Biochemist: The target is FJZ97_02350, a nucleoid-associated protein from a Chloroflexota bacterium, or possibly one domain of it. Its sequence is: MLSQVQRMQAELAQAQADLADQTIEASAGGGAVKVVMTGTQECRSITIDPGLLQSGDTGMVQDLVLLAVNQAIRDSQLLAARRLGPLTGGLAP

The binder is a nanobody, numbered sequentially rather than by an antibody scheme, and starts as: QVQLVESGGGLVQPGGSLRLSCAASGITFSRYIAGWYRQAPGKQRELVARSVTSSSLNYADSVKGRFTISRDNDKSTVYLQMNSLKPEDTAVYYCNIGPILAPNMEEDQSWGQGTQVTVSS

Co-folded model of the target and the binder:
Amino acid sequence: MLSQVQRMQAELAQAQADLADQTIEASAGGGAVKVVMTGTQECRSITIDPGLLQSGDTGMVQDLVLLAVNQAIRDSQLLAARRLGPLTGGLAP
Amino acid sequence: QVQLVESGGGLVQPGGSLRLSCAASGITFSRYIAGWYRQAPGKQRELVARSVTSSSLNYADSVKGRFTISRDNDKSTVYLQMNSLKPEDTAVYYCNIGPILAPNMEEDQSWGQGTQVTVSS
């Protein structure tokens, strides 16, 4: 029988592996920019509406990408917190 | 404070056309998403069309091909050209704007007072 600590470590490793395969999608600019990110914060895709690029306002496009990426990071952190919360009660590094 | 003035509503026969206008004041309009929503009696307010930029536009499926949103940033005005109108388009139409770069688009949105569109024989 694994010790309590060894069992917790195995469950955390599995949760991290699961999170690497789960995704969220965040957006900015009314959906003109979309970002898909894993629960382990790997960015899988960025989609930009071609009409947005035609505006010629590079600064606005950059700012919308920043907003979408930062929202994706927050959403990824929430996903991870929901998955890991039951496992990390009182055990922190 | 942002103020929105809508115009162009009215009564029209099926198959007819109307053009809605919404003039905004007190903002740099090119920094705002502008759009049109509608609310029929007993129904929830729904998105009709949204303009992120002059060329980044979104439409509800029910109006694609019939309605055209456009904007004039110099006049701080957004338009909705409504063609081939149907009785189902009868609703109060609301102008809506919000900053493009707001972290949550529901924050800092401004709404017009609404303009009635009635499509009836």
């Amino acid at each position: 029988m694994l010790s309590q600590v060894q069992r917790m470590q195995a469950e955390l490793a599995q949760a991290q592996a699961d999170l690497a395969d789960q995704t969220i999608e965040a957006s900015a600019g009314g959906g003109a920019v979309k970002v898909v990110m894993t629960g382990t914060q790997e960015c899988r895709s960025i989609t930009i509406d071609p009409g947005l690029l035609q505006s010629g306002d590079t600064g606005m496009v950059q700012d919308l990408v920043l907003l979408a990426v930062n929202q994706a990071i927050r959403d990824s952190q929430l996903l991870a917190a929901r998955r890991l919360g039951p496992l990390t009660g009182g055990l922190a590094p | 404070q942002v103020q929105l003035v809508e115009s162009g509503g009215g009564l029209v026969q099926p198959g007819g056309s109307l053009r809605l206008s919404c003039a905004a004041s007190g903002i740099t309009f090119s920094r705002y998403i502008a759009g049109w929503y509608r609310q029929a009696p007993g129904k929830q307010r729904e998105l009709v069309a949204r303009s992120v930029t002059s060329s980044s536009l979104n439409y509800a499926d029910s109006v694609k091909g019939r309605f055209t949103i456009s904007r004039d940033n110099d006049k701080s005005t957004v338009y909705l050209q409504m063609n081939s109108l149907k009785p189902e388009d009868t609703a109060v139409y609301y102008c809506n704007i919000g900053p493009i770069l707001a972290p949550n688009m529901e924050e800092d949105q401004s709404w017009g007072q609404g303009t009635q569109v009635t499509v009836s024989s």

Where is the site?

Structural biologist: It spans the target's glycine loop, G29 to G31, the flanking strands, D49, and helices carrying L52, M60, L64 and L67. Every structure here, and every verdict on binding, is computed rather than measured. Each mutant is built on and compared with the incumbent, the best design so far.

Biochemist: Does V52->I + T53->I + I100->V improve binding, or is it a liability?

Structural biologist: It's a predicted liability. In the incumbent, V52 of CDR2 meets target G29, T53 meets target S55 and M60, and I100 of CDR3 lies against M60 and L64. The mutant adds bulk in CDR2 and trims it in CDR3, but has no reliable pose, and I can't single out an edit.

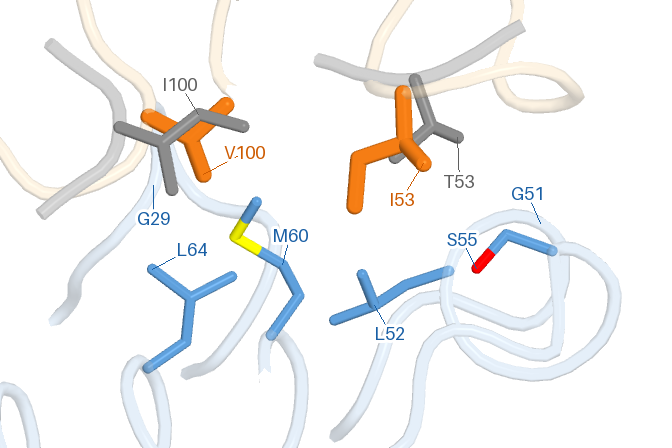
T53->I and I100->V near target G29, M60 and L64, with old side chains gray, new ones orange and target residues blue. Only one of the repeated predictions is pictured each time, with dashes for its possible hydrogen bonds; only those that persist from model to model count as bonds in the text.

Biochemist: Should V52->Q + T53->L + M105->Y be avoided?

Structural biologist: Yes, predicted binding drops. Both CDR2 residues grow again, while M105 in CDR3, which only grazes target G30, becomes aromatic. Crowding is possible, but the placement is too uncertain to show it.

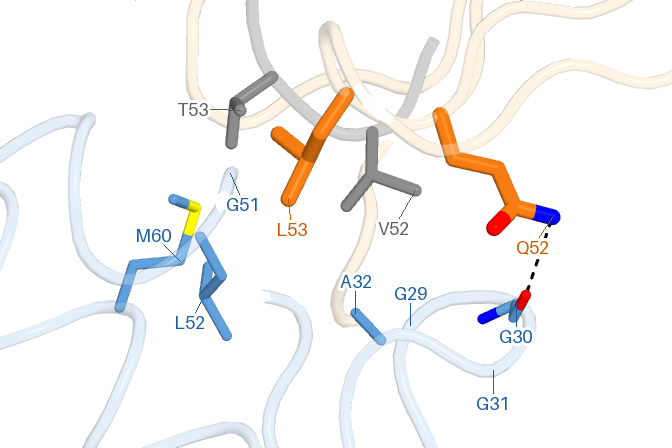
T53->L and V52->Q near target G29, L52 and M60.

Biochemist: What would you expect I33->V + V52->L + S56->T to do to binding, if anything?

Structural biologist: Probably weaken it. I33 in CDR1 shares target G29 with V52, while S56 in CDR2 hydrogen-bonds to target D49 and touches G51 and L52. The edits are conservative, yet the mutant lacks a trustworthy pose, so the cause stays open.

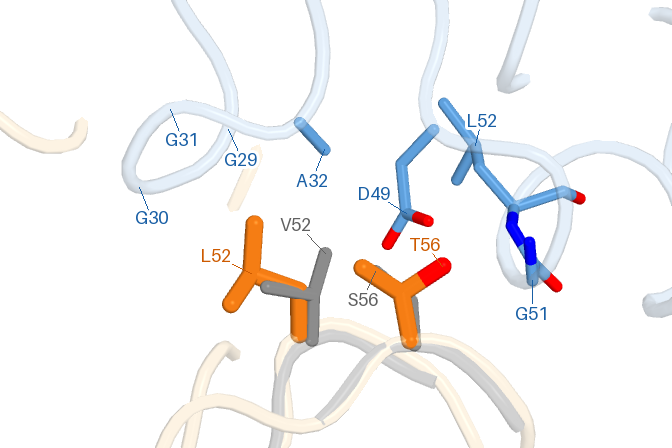
S56->T and V52->L laid onto the earlier design's pose, near target G29, D49 and L52.

Biochemist: Does L101->Y help or hurt?

Structural biologist: Neither; it's predicted to be neutral. This CDR3 leucine rests against D63, L64 and L67 on a target helix. Tyrosine keeps those and reaches M60, so the ring fits without evident gain. The incumbent stays.

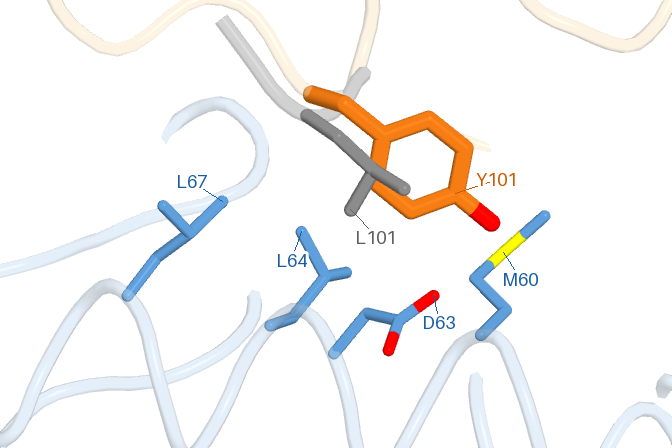
L101->Y beside target M60, D63, L64 and L67.

Biochemist: Should T53->S be avoided?

Structural biologist: Yes, modelled binding falls. Threonine touches target S55 and M60; serine keeps the hydroxyl, loses the methyl and leaves the pose uncertain. I infer that the methyl helps seat CDR2 against the methionine.

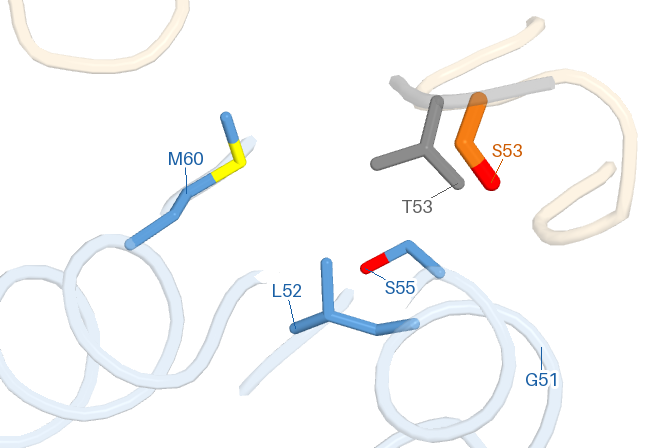
T53->S near target S55 and M60.

Biochemist: What would you expect from P103->V?

Structural biologist: Probably stronger binding, so it becomes the incumbent. The CDR3 proline has no lasting contact, whereas valine reaches target L67 and Q71. Binder A102 also gains a backbone hydrogen bond with target G29, though V52 loses its contact there. Both the nonpolar contact and release from proline's backbone constraint may contribute.

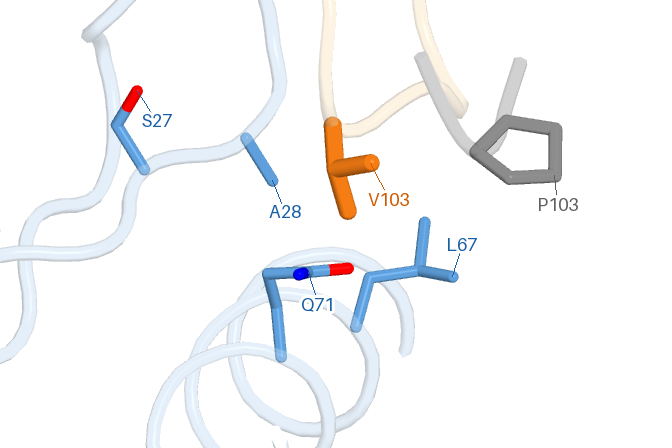
P103->V near target L67 and Q71, with the old binder laid onto the new pose.

Biochemist: Is I33->A + S56->A + L101->Y an improvement or a liability?

Structural biologist: A predicted improvement, and all three edits carry forward. A33 only brushes the target's glycine loop. A56 gives up the hydrogen bond to D49 and the G51 contact but keeps target L52. Y101 covers M60, D63 and L64, where leucine covers L64 and L67.

The pose shifts too: binder R50 settles against target G30, G31 and A32, while binder S55 leaves G51 and I100 leaves M60. Smaller side chains may permit that shift, but no edit can take the credit alone.

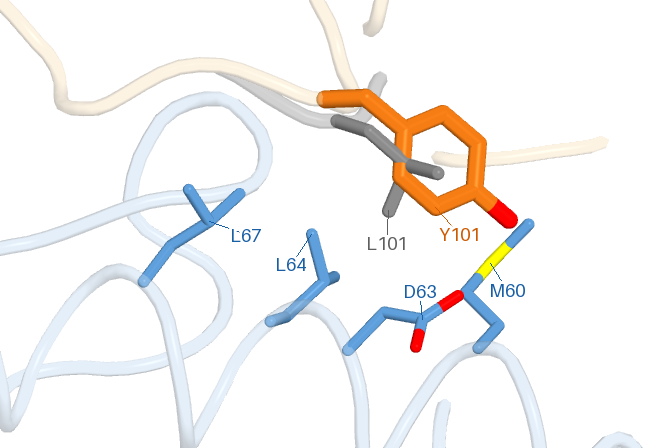
L101->Y among target M60, D63, L64 and L67.

Biochemist: Should N104->D be avoided?

Structural biologist: Not necessarily; the prediction is neutral. This CDR3 asparagine hydrogen-bonds to target S27 and the G30 backbone. Aspartate keeps those bonds and adds others along the backbone from A28 to G31, and V52 gains loop contacts. But binder R50 loses its salt bridge to target D49 and its contact with G31 and A32, perhaps cancelling the gain. N104 stays.

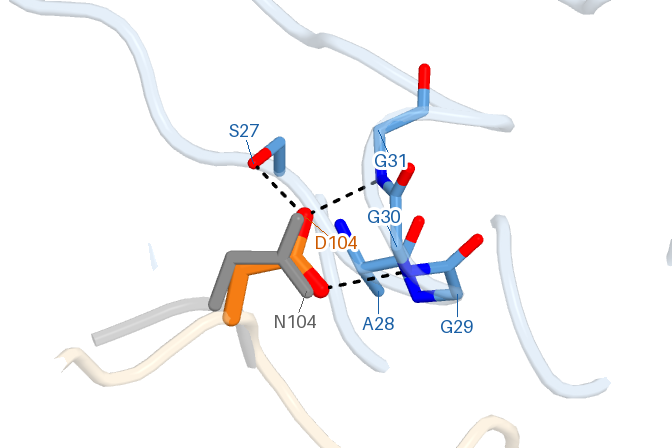
N104->D beside target S27 to G31.

Biochemist: What should Y101->F do to binding?

Structural biologist: Probably weaken it. Without the hydroxyl, the ring still meets target M60, D63 and L64, but the pose moves. Binder S55 and A56 return to target G51, and R50 leaves G30, G31 and A32. That rearrangement may be the cost, since the ring's own contacts don't explain it.

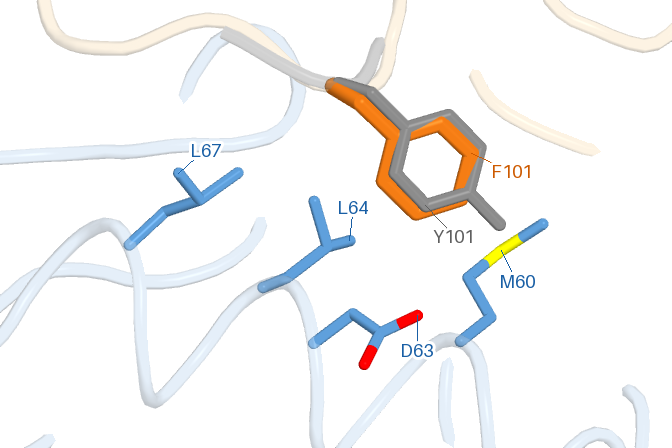
Y101->F against target M60, D63 and L64.

Biochemist: Does Y101->E improve binding, or is it a liability?

Structural biologist: It's a large predicted liability, with no dependable pose. Glutamate would put a negative charge by target D63 and replace the ring covering nonpolar M60 and L64. Both plausibly hurt.

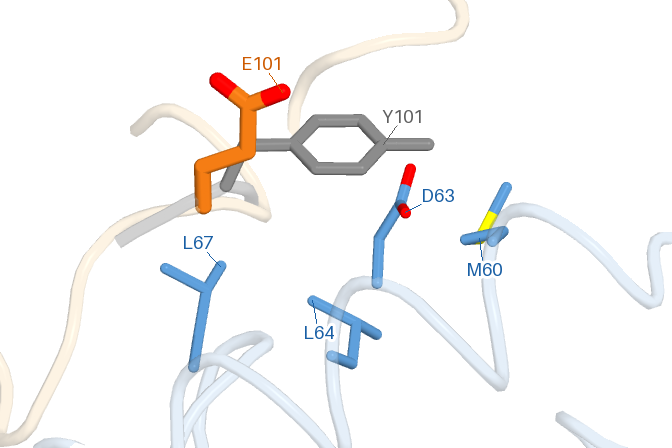
Y101->E near target M60, D63 and L64.

Biochemist: Should Y101->G be avoided?

Structural biologist: Yes, computed binding drops sharply, again without a credible pose. Glycine brings no charge, but leaves nothing to cover target M60 and L64 and loosens the loop. Together with glutamate, it suggests this position needs hydrophobic bulk.

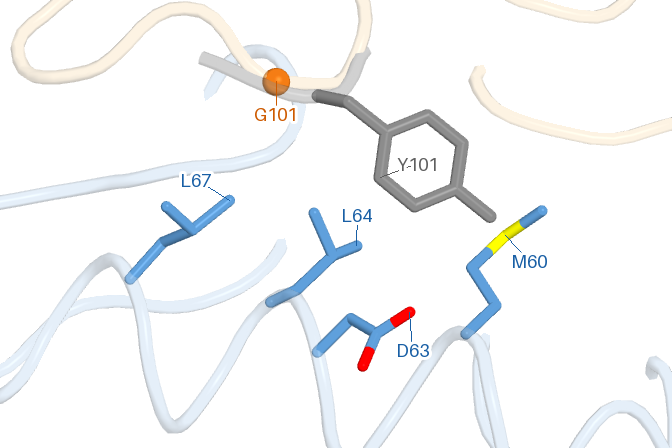
Y101->G near target M60, D63 and L64.

Biochemist: What do you expect of A33->T + L57->D + V103->I?

Structural biologist: Probably weaker binding. T33 adds a hydrogen bond to the target's G29 backbone, D57 in CDR2 skims G51 just as leucine does, and I103 keeps L67 and Q71. I100 and Y101 gain helix contacts, but N104 loses its G30 bond and its snug fit against S27 and A28, despite a new backbone bond to S27. The added contacts evidently don't compensate, and blame can't be assigned.

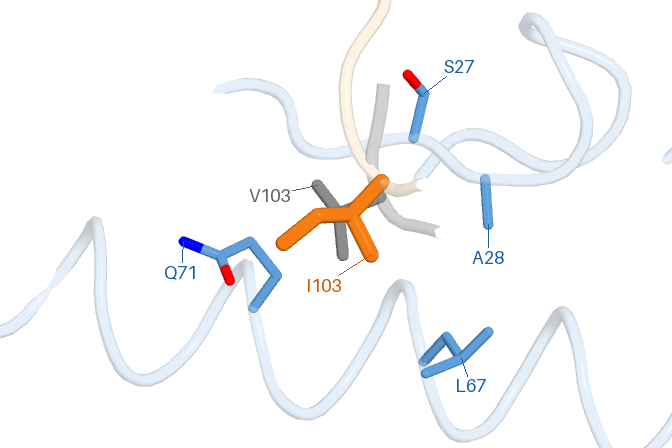
V103->I beside target L67 and Q71.

Biochemist: Is R50->S a gain or a liability?

Structural biologist: A liability, by prediction. This CDR2 arginine forms a salt bridge with target D49, hydrogen-bonds to the G30 backbone and lies along G30 to A32. Serine makes no lasting contact, and N104 also slips from S27 and A28. Small gains elsewhere don't appear to replace a long, positive side chain linking the aspartate and the loop.

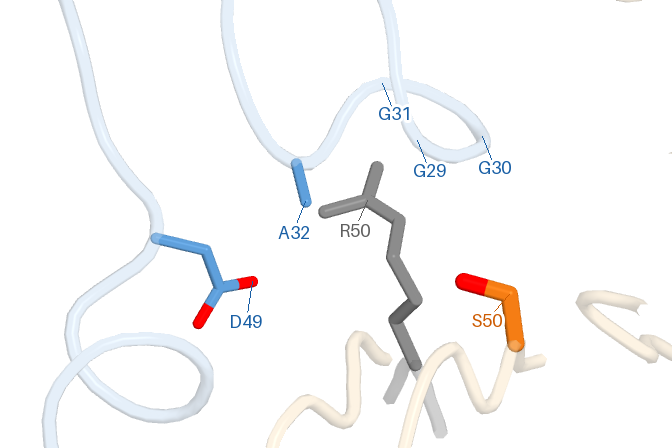
R50->S near target G30, A32 and D49.

Biochemist: Should N58->V be avoided?

Structural biologist: Yes, expected binding drops. Both residues touch target D49 from CDR2, so the contacts alone don't explain it. An amide, able to donate hydrogen bonds, is presumably a better neighbor for a carboxylate than valine is.

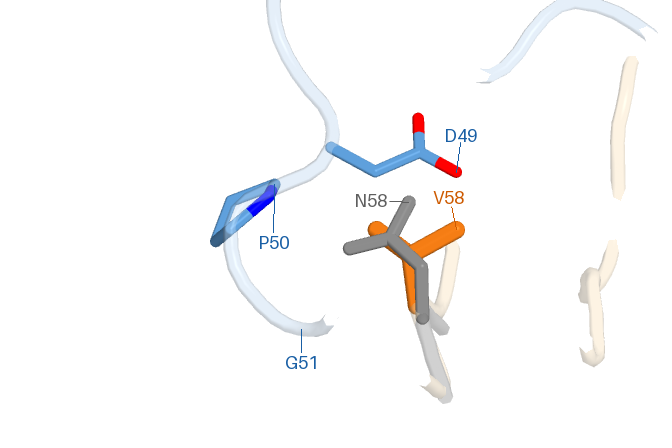
N58->V beside target D49.

Biochemist: What would G98->P do, if anything?

Structural biologist: Probably strengthen binding, making it the incumbent. The CDR3 glycine has no stable contact, and proline only grazes target G30. Binder R50 gains a bond to the G31 backbone and closer contact with D49, though it nears the like-charged K34, and N104 loses some contact with S27 and A28. I suspect proline acts indirectly, stiffening CDR3 in a useful shape.

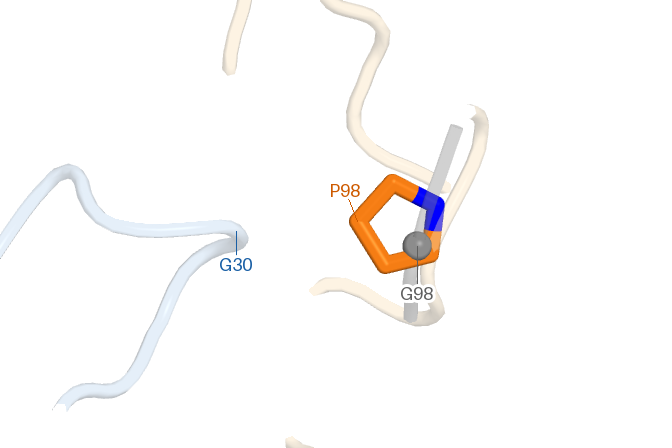
G98->P near target G30.

Biochemist: With that proline in place, does Y101->F help or hurt?

Structural biologist: Neither; this time it's modelled as neutral, and tyrosine stays. Phenylalanine keeps target D63, L64 and L67 but drops M60, while R50 loses its G31 bond and I100 loses L64. The hydroxyl's value seems to depend on context, perhaps mattering less in a stiffer loop.

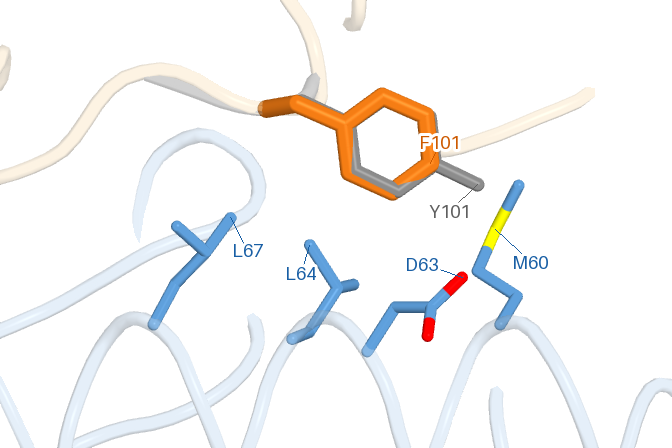
Y101->F beside target M60, D63, L64 and L67.

Biochemist: Should V52->Y be avoided?

Structural biologist: Yes, predicted binding falls steeply. Valine lightly touches target G29, A32, D49, L52 and M60. Tyrosine presses against A32, D49, G51 and L52 and hydrogen-bonds to D49, and binder A102 gains a backbone bond with G29. However, R50 loses its hold on G30 and G31. The ring seems to displace a more valuable interaction.

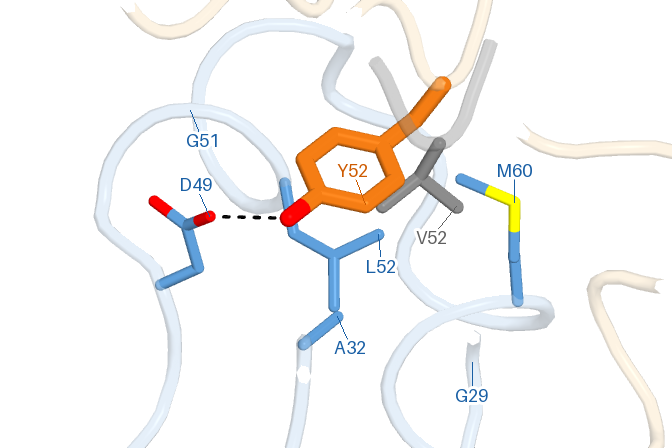
V52->Y among target A32, D49, G51 and L52.

Biochemist: What would you expect E106->L to do?

Structural biologist: Probably nothing, so glutamate stays. This CDR3 position trades a hydrogen bond to target S27 for a nonpolar contact with G30, while R50 loses its G31 bond and Y101 leaves D63. The bond to S27 looks replaceable.

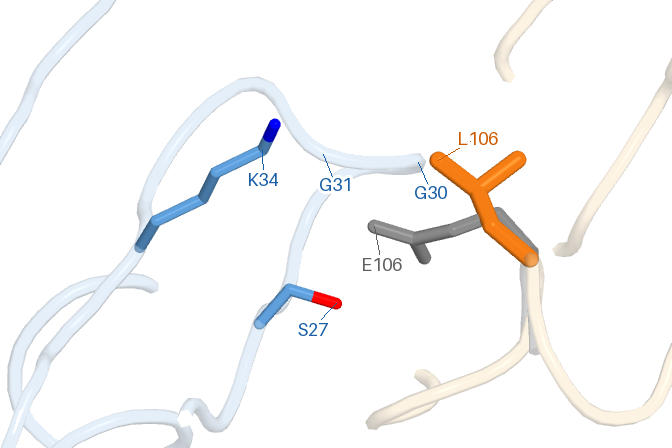
E106->L near target S27 and G30.

Biochemist: Which design is best overall?

Structural biologist: The one carrying I33->A + S56->A + G98->P + L101->Y + P103->V. It is predicted to bind far better than the start, with a confidently modelled interface. Its sequence is: QVQLVESGGGLVQPGGSLRLSCAASGITFSRYAAGWYRQAPGKQRELVARSVTSSALNYADSVKGRFTISRDNDKSTVYLQMNSLKPEDTAVYYCNIPPIYAVNMEEDQSWGQGTQVTVSS

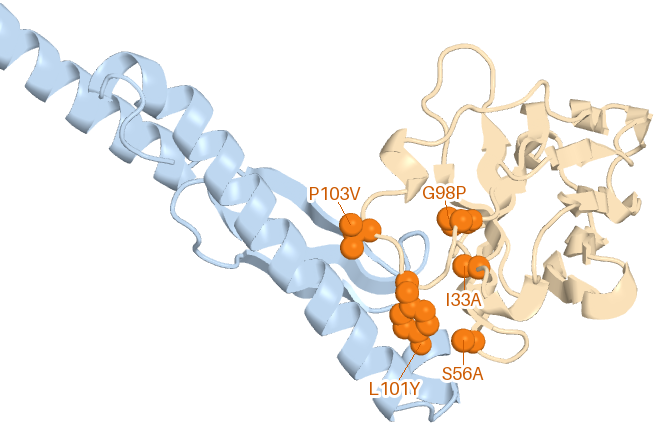
The final complex, with the target pale blue, the binder pale orange and side chains that differ from the start as orange spheres.

Biochemist: So what does this target want from a binder?

Structural biologist: The predictions favor nonpolar cover for its helices: I100 and a large hydrophobic residue at 101 over target M60 and L64, V103 against L67 and Q71, and T53 beside M60. They favor polar partners elsewhere, with R50 linking target D49 to the glycine loop, N58 bonding to D49, and N104 bonding to S27 and D75. Proline suits binder position 98, and alanines at 33 and 56 are favored as part of a combination. Positions 104 and 106 tolerate some change.

They argue against glutamate or glycine at 101, serine at 50 or 53, valine at 58 and a bulky ring at 52. Extra contacts bring no predicted gain in these mutants when R50 loses its grip on the loop.